# Designing a helical minibinder against LPP20

The target is LPP20, a lipoprotein from Alphaproteobacteria: MKKIVITMLIVSKLVLTSCQSTKDAINTTLPENYEADEEKIVEQRKKEMQTSVEEIPEWFTDQDANGNTMTSVGTATSSDLQMSIDKALLTAKRELASKVEESISSKTKQFLKDVGIDENSDNYDETTITSISRIDNVELIGFKVSNRKIINLGTKYRSYIKLAYPIGSANKILVDKINKEEQLKLRLESSEAFKALEEEIKNAQDN

The starting design is a 67-residue minibinder: MSAKFRQLLRIIQSESSTPKALKIDLKVLLEFVEDQQDQQDDDDDDDQDELEEFKEMLRQMLRRLQQ

Folding the sequences together gives this model.
């Protein structure tokens, strides 16, 4: 003999669903109950915010001013731990690739400017723009995960990942790509900065 | 300090699936920043300026969501 069975017969059409999802519908007619439910959501978000602030690793926000490495960071949250790791890593990889591409583009333009080829000059032509566009497409090999932190937020995981990439490896990519672009290589033959970088990479490899 | 708040904003923007959820999270973040600022005798006036700029950005985002 259970009053719960009678309650289910009368209210079961509503109670389980209406206590959880139709509170919004009931709240449409009862504003104070709607505000109480929203206040619980806000309070839960405040607790998650406090935890997030306390657990963000210092290495995620304070990247070293080290001229020998390029770094990137990524974070992702998922109810699946592996997904949080994979997405954080993907985000960090995309950021790192973007930084390397920007460095390559910027240095190439700097080398061109040093030999009198400036973005505003007539000899900064479609061939030059096309060559720069081809070398900007970078696929990174040889980065390392320098830091990882996984936080359990209760119902979900948040992963933080930092990648490190040697600046010498990025510079080697730049030099290799320029040397494959015959027109760009020819224009940079008189660049002392490019030749010095080319020699530095050659010496680091076998000399 | 300000770098951690900017990272939290990025997380909120990537994880909030609806304008309502985004609005709630932005309001919570703004309140959290105001609470941290009120409790600090900051040694660095540049940090205070950065925090005020960040708060104004959050207020602008909230205003756009109310449109």
């Amino acid at each position: 003999m259970k009053k719960i069975v009678i309650t289910m017969l009368i209210v079961s059409k509503l109670v389980l669903t209406s206590c959880q999802s139709t509170k919004d519908a009931i709240n449409t007619t009862l504003p104070e109950n709607y505000e109480a439910d929203e206040e619980k959501i806000v309070e839960q978000r405040k607790k998650e915010m406090q935890t997030s602030v306390e657990e963000i690793p210092e290495w995620f926000t304070d990247q070293d001013a080290n001229g020998n490495t390029m770094t990137s960071v990524g974070t992702a949250t998922s109810s699946d731990l592996q997904m949080s790791i994979d997405k954080a890593l993907l985000t960090a990889k995309r950021e790192l690739a973007s930084k390397v591409e920007e460095s390559i583009s910027s240095k190439t333009k700097q080398f061109l400017k040093d030999v009198g080829i400036d973005e505003n000059s007539d000899n900064y032509d479609e061939t030059t723009i096309t060559s720069i566009s081809r070398i900007d497409n970078v696929e990174l090999i040889g980065f390392k995960v320098s830091n990882r932190k996984i936080i359990n937020l209760g119902t979900k995981y948040r992963s933080y990942i930092k990648l490190a990439y040697p600046i010498g490896s990025a510079n080697k990519i730049l030099v290799d790509k320029i040397n494959k672009e015959e027109q760009l290589k020819l224009r940079l033959e008189s660049s002392e900065a490019f030749k010095a970088l080319e020699e530095e990479i050659k010496n680091a490899q076998d000399n | 300090m300000s770098a951690k708040f900017r990272q939290l904003l990025r997380i909120i923007q990537s994880e909030s699936s609806t304008p309502k959820a985004l609005k709630i999270d932005l309001k919570v973040l703004l309140e959290f920043v105001e609470d941290q600022q009120d409790q600090q005798d900051d040694d660095d006036d540049d940090d205070q300026d950065e925090l005020e700029e960040f708060k104004e950005m959050l207020r602008q985002m909230l205003r756009r969501l109310q449109q």

The site includes a helical stretch of the target, where nonpolar Val42, Met49 and Val53 lie among charged Arg45 and Lys46. It continues through loop residue Ile56 to Glu58, Phe60 and Thr61, and onto strands bearing Thr75, Thr77 and Arg158. The binder meets this surface with its first two helices.

All structures and outcomes here are computed, and none has been checked by experiment. Each round mutates the current lead, initially the starting design, and is compared with it.

## 1. Glu15 to Tyr and Phe32 to Asp

Binder Glu15, in helix 1, hydrogen-bonds to target Thr77 and forms a salt bridge with Arg158. Phe32, in helix 2, rests against target Gln50 and Val53.

The double mutant is a far poorer predicted binder and is dropped. It has no reliable placement on the target, so its contacts cannot be read. Removing a charge pair and putting a charge beside a valine could both be costly.

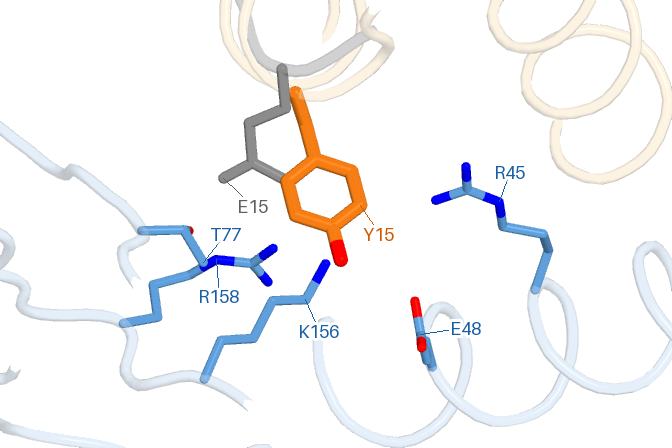
Glu15 to Tyr near target Thr77 and Arg158, with the variant overlaid on the earlier pose (old side chain gray, new orange, target residues blue). Dashes in these pictures mark polar contacts in a single prediction; the text goes by what most predictions agree on, which may be fewer bonds.

## 2. Glu15 to Asn

Binder Glu15, the partner of target Thr77 and Arg158, now changes alone.

The modelled interaction gets weaker, so Glu stays. Again the binding pose is uncertain. Asn can hydrogen-bond but is shorter and neutral, which suggests that this position needs the reach or charge of glutamate.

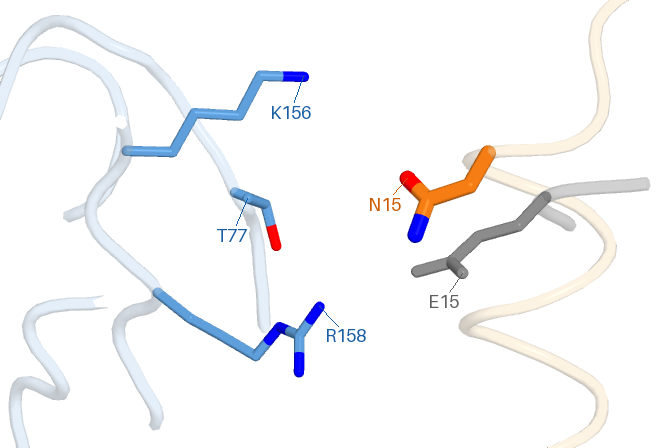
Glu15 to Asn, with target Thr77, Lys156 and Arg158.

## 3. Gln7 to Val

Gln7, in binder helix 1, lies against target Phe60 and Thr61.

This mutation is predicted to stabilize the complex, and the variant becomes the current lead. Val7 keeps Phe60 and trades Thr61 for Ile56. A compact nonpolar group probably suits these hydrophobic neighbours better than an amide does. The gain comes even though binder Lys20 loses its salt bridge to target Glu38 and binder Ile11 slips off Thr75.

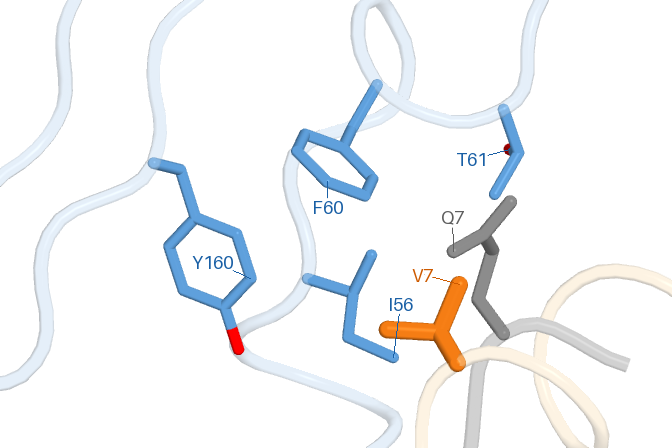
Gln7 to Val among target Ile56, Phe60, Thr61 and Tyr160.

## 4. Lys4 to Arg

In the current lead, helix 1 residue Lys4 lays its chain across target Val53 and Ile56 and pairs its charge with Glu58.

Predicted binding is essentially unchanged, and Lys is kept. Arg4 covers the same nonpolar residues and hydrogen-bonds to their backbone, but lacks the salt bridge. One polar interaction seems to compensate for the other.

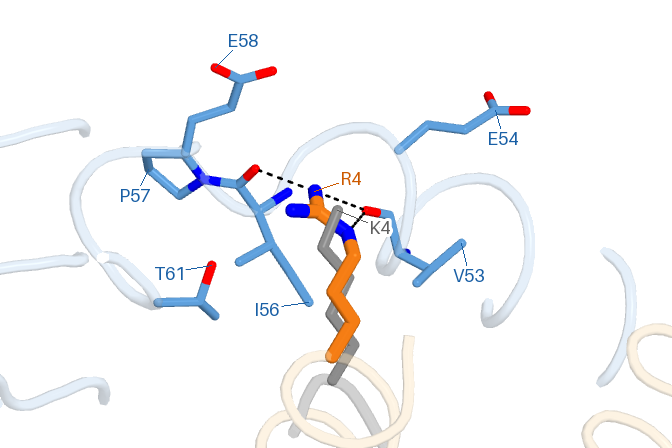
Lys4 to Arg beside target Val53, Ile56 and Glu58.

## 5. Val28 to Leu

Val28, in binder helix 2, nestles among target Val42, Arg45, Lys46 and Met49.

The result is a poorer predicted binder, which is set aside. Leu28 touches the same residues, so the contacts alone do not explain the loss. The larger side chain may fit less comfortably between the helices.

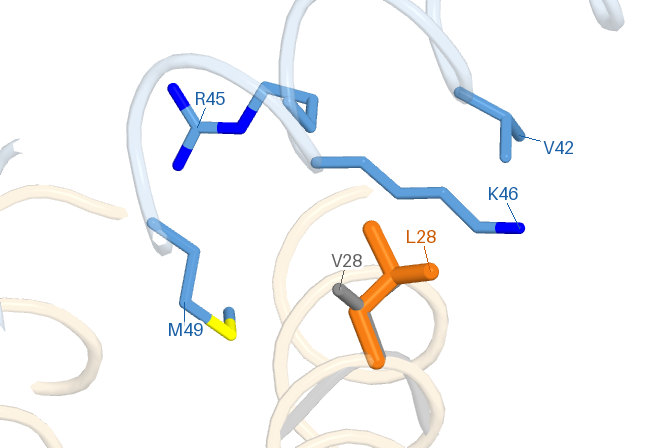
Val28 to Leu among target Val42, Arg45, Lys46 and Met49, with the old binder overlaid on the new pose.

## 6. Ile12 to Val

Ile12, in binder helix 1, only grazes target Met49.

The modelled interaction holds about steady, and the current lead stands. Val12 grazes Met49 too, so the missing carbon probably contributed little.

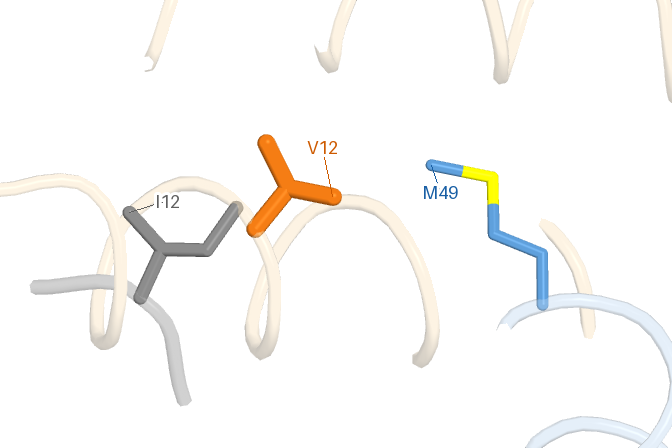
Ile12 to Val near target Met49.

## 7. Lys4 to Tyr and Ile11 to Asp

Both positions are in binder helix 1. Lys4 contacts target Val53, Ile56 and Glu58, while Ile11 leans on Arg158.

Together the mutations are predicted to destabilize the complex severely, and neither is kept. No dependable pose emerges. Losing a positive charge at one position and a nonpolar contact at the other may loosen the helix's hold, but the effects cannot be separated.

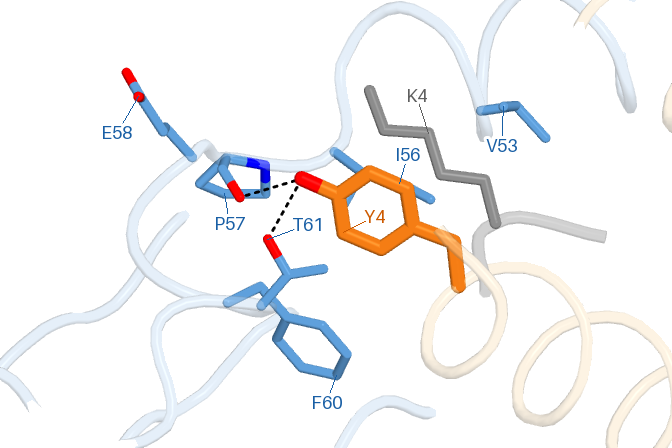
Lys4 to Tyr, with target Val53, Ile56, Glu58 and Phe60.

## 8. Lys4 to Phe

This time only binder Lys4 changes, where it spans target Val53 and Ile56 and pairs with Glu58.

Predicted binding weakens, leaving Lys in place. Phe4 touches Ile56 and Thr61 but loses Val53 and the salt bridge. Since Arg was tolerated, the position appears to favor a long, flexible chain with a positive tip.

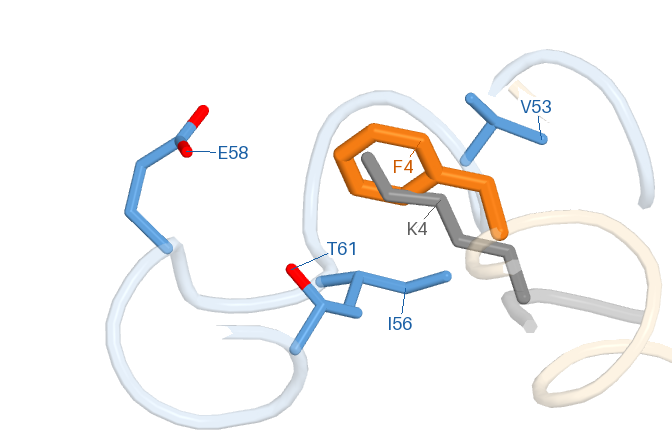
Lys4 to Phe near target Val53, Ile56, Glu58 and Thr61.

## 9. Phe32 to Leu

The ring of binder Phe32 now covers target Met49, Gln50 and Val53.

The Leu variant is a better predicted binder and takes over as the current lead. Leu32 contacts Lys46, Met49 and Gln50. Elsewhere, binder Phe5 reaches Val53, Lys4 hydrogen-bonds to the backbone of Ile56, and Asp25 meets Met49, while Leu8 leaves Ser52 and Leu29 leaves Met49. The smaller side chain may let both helices settle more favorably.

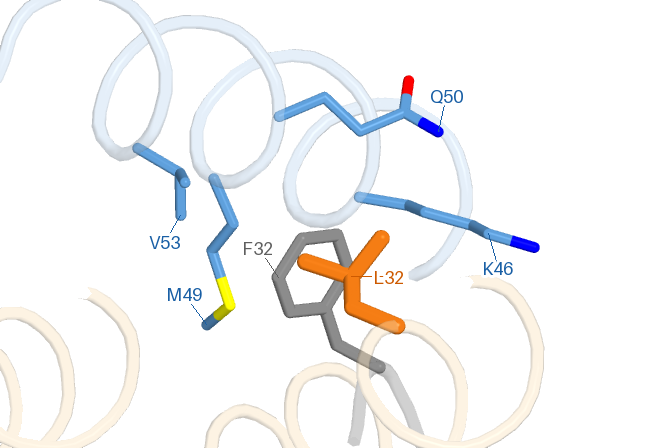
Phe32 to Leu against target Lys46, Met49, Gln50 and Val53.

## 10. Lys4 to Met and Leu32 to Ile

Binder Lys4 engages target Val53, Glu58 and both the side chain and backbone of Ile56. Leu32 sits against Lys46, Met49 and Gln50.

With this pair the modelled interaction gets weaker, and both are discarded. Ile32 keeps the same partners, but Met4 retains only its packing on Ile56, and binder Phe5 loses Val53. The missing polar interactions are a plausible cause, though Ile32 may also contribute.

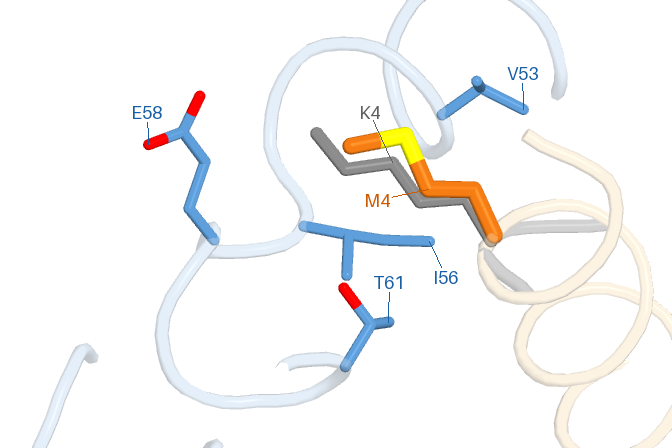
Lys4 to Met, with target Val53, Ile56, Glu58 and Thr61.

## 11. Val7 to Ser and Ile11 to Ala

These residues are a turn apart in binder helix 1. Val7 touches target Ile56 and Phe60, and Ile11 here touches Thr75 and Arg158.

A much poorer predicted binder results, so the current lead stays. Ser7 holds only Phe60, Ala11 makes no lasting contact, and binder Leu8 loses Val53. Shrinking both side chains probably leaves this face of the helix underpacked.

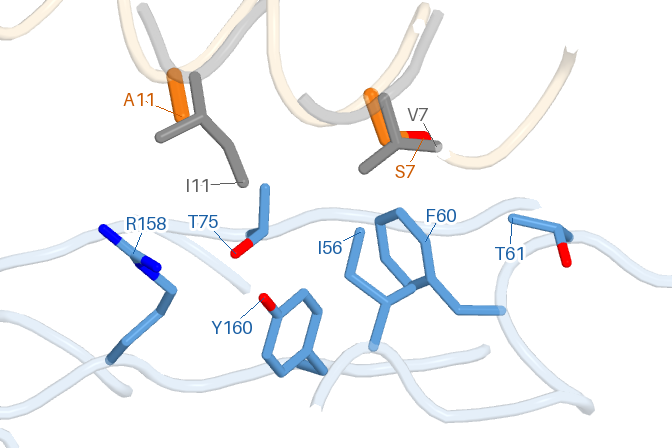
Val7 to Ser and Ile11 to Ala, facing target Ile56, Phe60, Thr75 and Arg158.

## 12. Ala3 to Pro and Leu32 to Phe

Ala3, near the start of binder helix 1, touches target Thr61. Leu32 contacts Lys46, Met49 and Gln50.

The combination is predicted to destabilize the complex and is not adopted. Pro3 still touches Thr61, while Phe32 returns to Val53 and the contacts that binder Lys4, Phe5 and Asp25 gained in round 9 disappear. That reversal points toward Phe32, although proline's own effect is unknown.

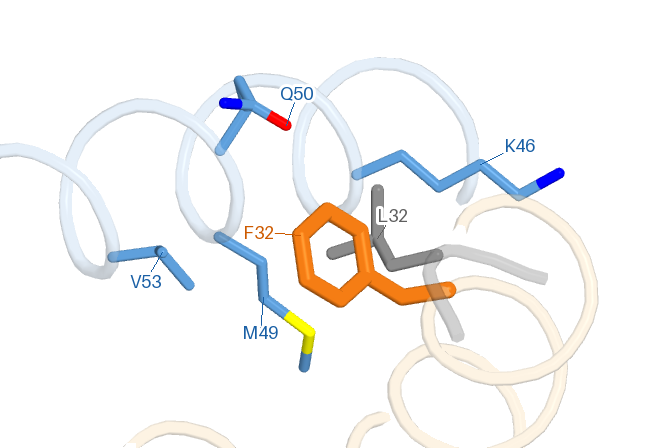
Leu32 to Phe beside target Lys46, Met49, Gln50 and Val53.

## 13. Ile11 to Asp and Glu31 to Thr

Binder Ile11 rests on target Thr75 and Arg158. Glu31, in helix 2, forms a salt bridge with target Lys46.

The variant is a poorer predicted binder and goes no further. Asp11 makes a salt bridge with Arg158 but loses Thr75, and Thr31 merely brushes Lys46. The new charge pair apparently cannot offset what the two mutations give up.

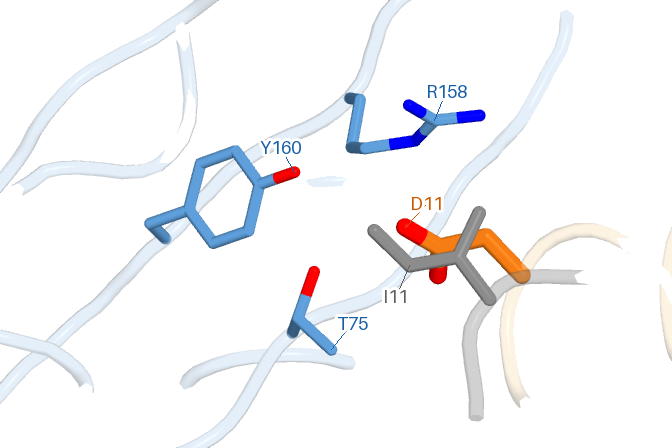
Ile11 to Asp near target Thr75, Arg158 and Tyr160.

## 14. Ala3 to Leu

Binder Ala3 offers just a methyl group to target Thr61.

Predicted binding stays about level, and Ala remains. Leu3 reaches Gln63 as well as Thr61, but extra nonpolar surface probably earns little against these polar residues.

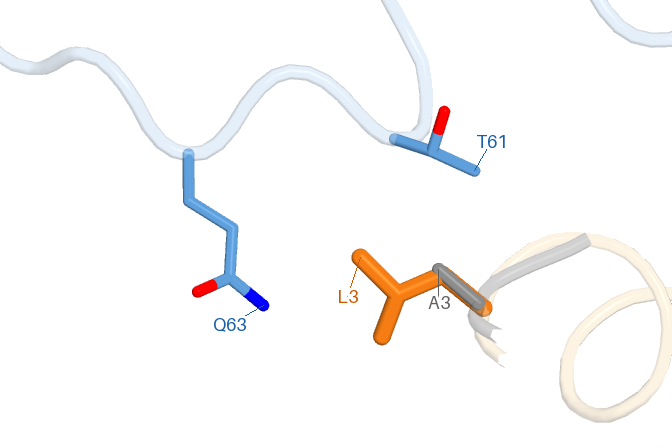
Ala3 to Leu beside target Thr61 and Gln63.

## 15. Val28 to Tyr

Binder Val28 is still enclosed by target Val42, Arg45, Lys46 and Met49.

The modelled interaction weakens, so Val is retained. Tyr28 loses Lys46 while keeping the other partners. Both Leu and Tyr have now fared worse, suggesting that this space suits a small side chain.

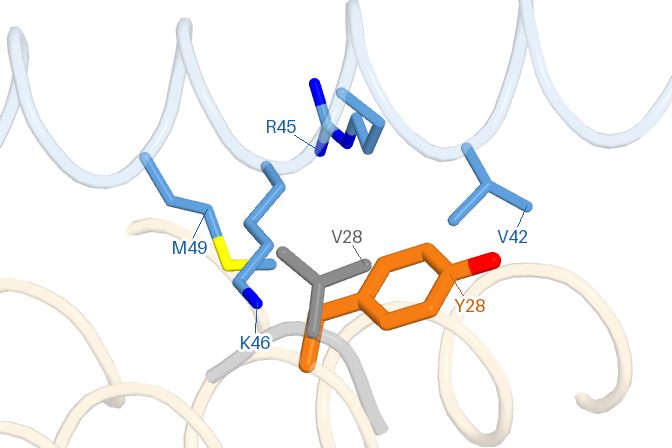
Val28 to Tyr among target Val42, Arg45, Lys46 and Met49.

## 16. Ile24 to Tyr and Asp47 to Glu

Binder Ile24, in helix 2, touched target Val42 at the start but makes no consistent contact in the current lead. Neither does Asp47, in binder helix 3.

The pair is predicted to stabilize the complex, and both mutations enter the current lead. Tyr24 reaches Val42, binder Leu29 regains Met49, and Glu47 stays clear of the target. The longer aromatic side chain may bridge a gap, but neither mutation was tried alone.

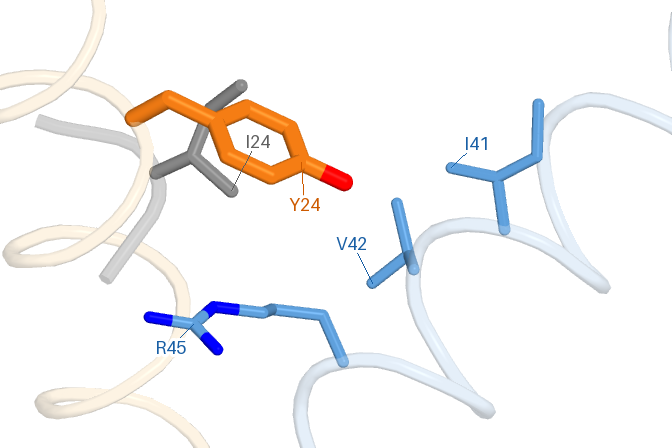
Ile24 to Tyr near target Ile41, Val42 and Arg45.

## 17. Asp25 to Gly and Asp35 to Ser

In binder helix 2, Asp25 pairs with target Arg45 and touches Met49, while Asp35 pairs with Lys46.

The modelled interaction gets far weaker, and the variant is dropped. It cannot be placed on the target with confidence. Both mutations remove a partner for a positive target residue, and glycine may also loosen the helix.

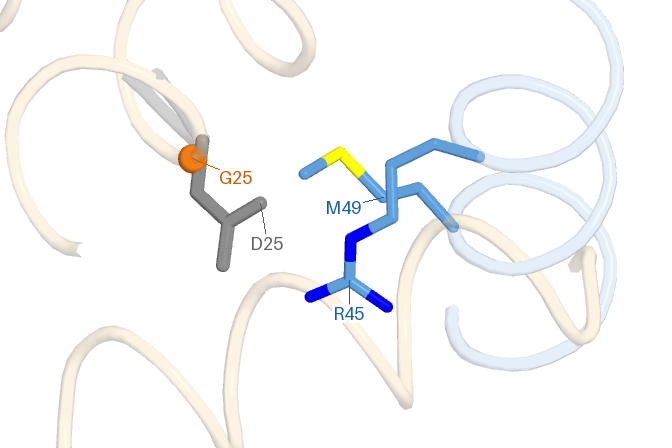
Asp25 to Gly near target Arg45 and Met49, with the variant overlaid on the earlier pose.

## The final design and what the target wants

The best design is the lead from round 16, carrying Gln7 to Val, Ile24 to Tyr, Phe32 to Leu and Asp47 to Glu. It is a far better predicted binder than the start, with a confidently modelled interface.

Its sequence is: MSAKFRVLLRIIQSESSTPKALKYDLKVLLELVEDQQDQQDDDDDDEQDELEEFKEMLRQMLRRLQQ

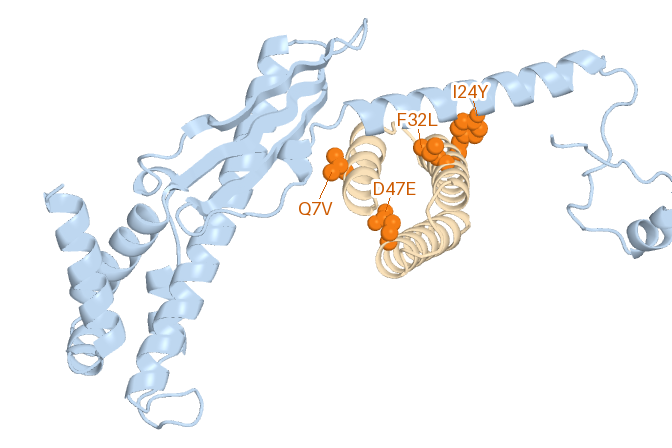
The final complex, with the target pale blue, the binder pale orange and side chains that differ from the start as orange spheres.

The predictions favor a closely fitted nonpolar face supported by complementary charges. On binder helix 1, Val7 suits target Ile56 and Phe60, Phe5 and Leu8 cover Val53, and Ile11 rests on Arg158. Position 4 does best with Lys or Arg near target Ile56 and Glu58, and position 15 with Glu facing Thr77 and Arg158. Positions 3 and 12 tolerate the modest nonpolar swaps tried.

On binder helix 2, the predictions favor a small Val at 28 and Leu over Phe at 32, both against target Lys46 and Met49. Tyr24 reaches target Val42, and acids at binder positions 25, 31 and 35 pair with target Arg45 and Lys46, though support for these comes only from double mutations.

The changes to avoid, by these predictions, are enlarging position 28, removing the charge at 4 or 15, shrinking 7 and 11 together, and stripping the acids that face the target's basic residues.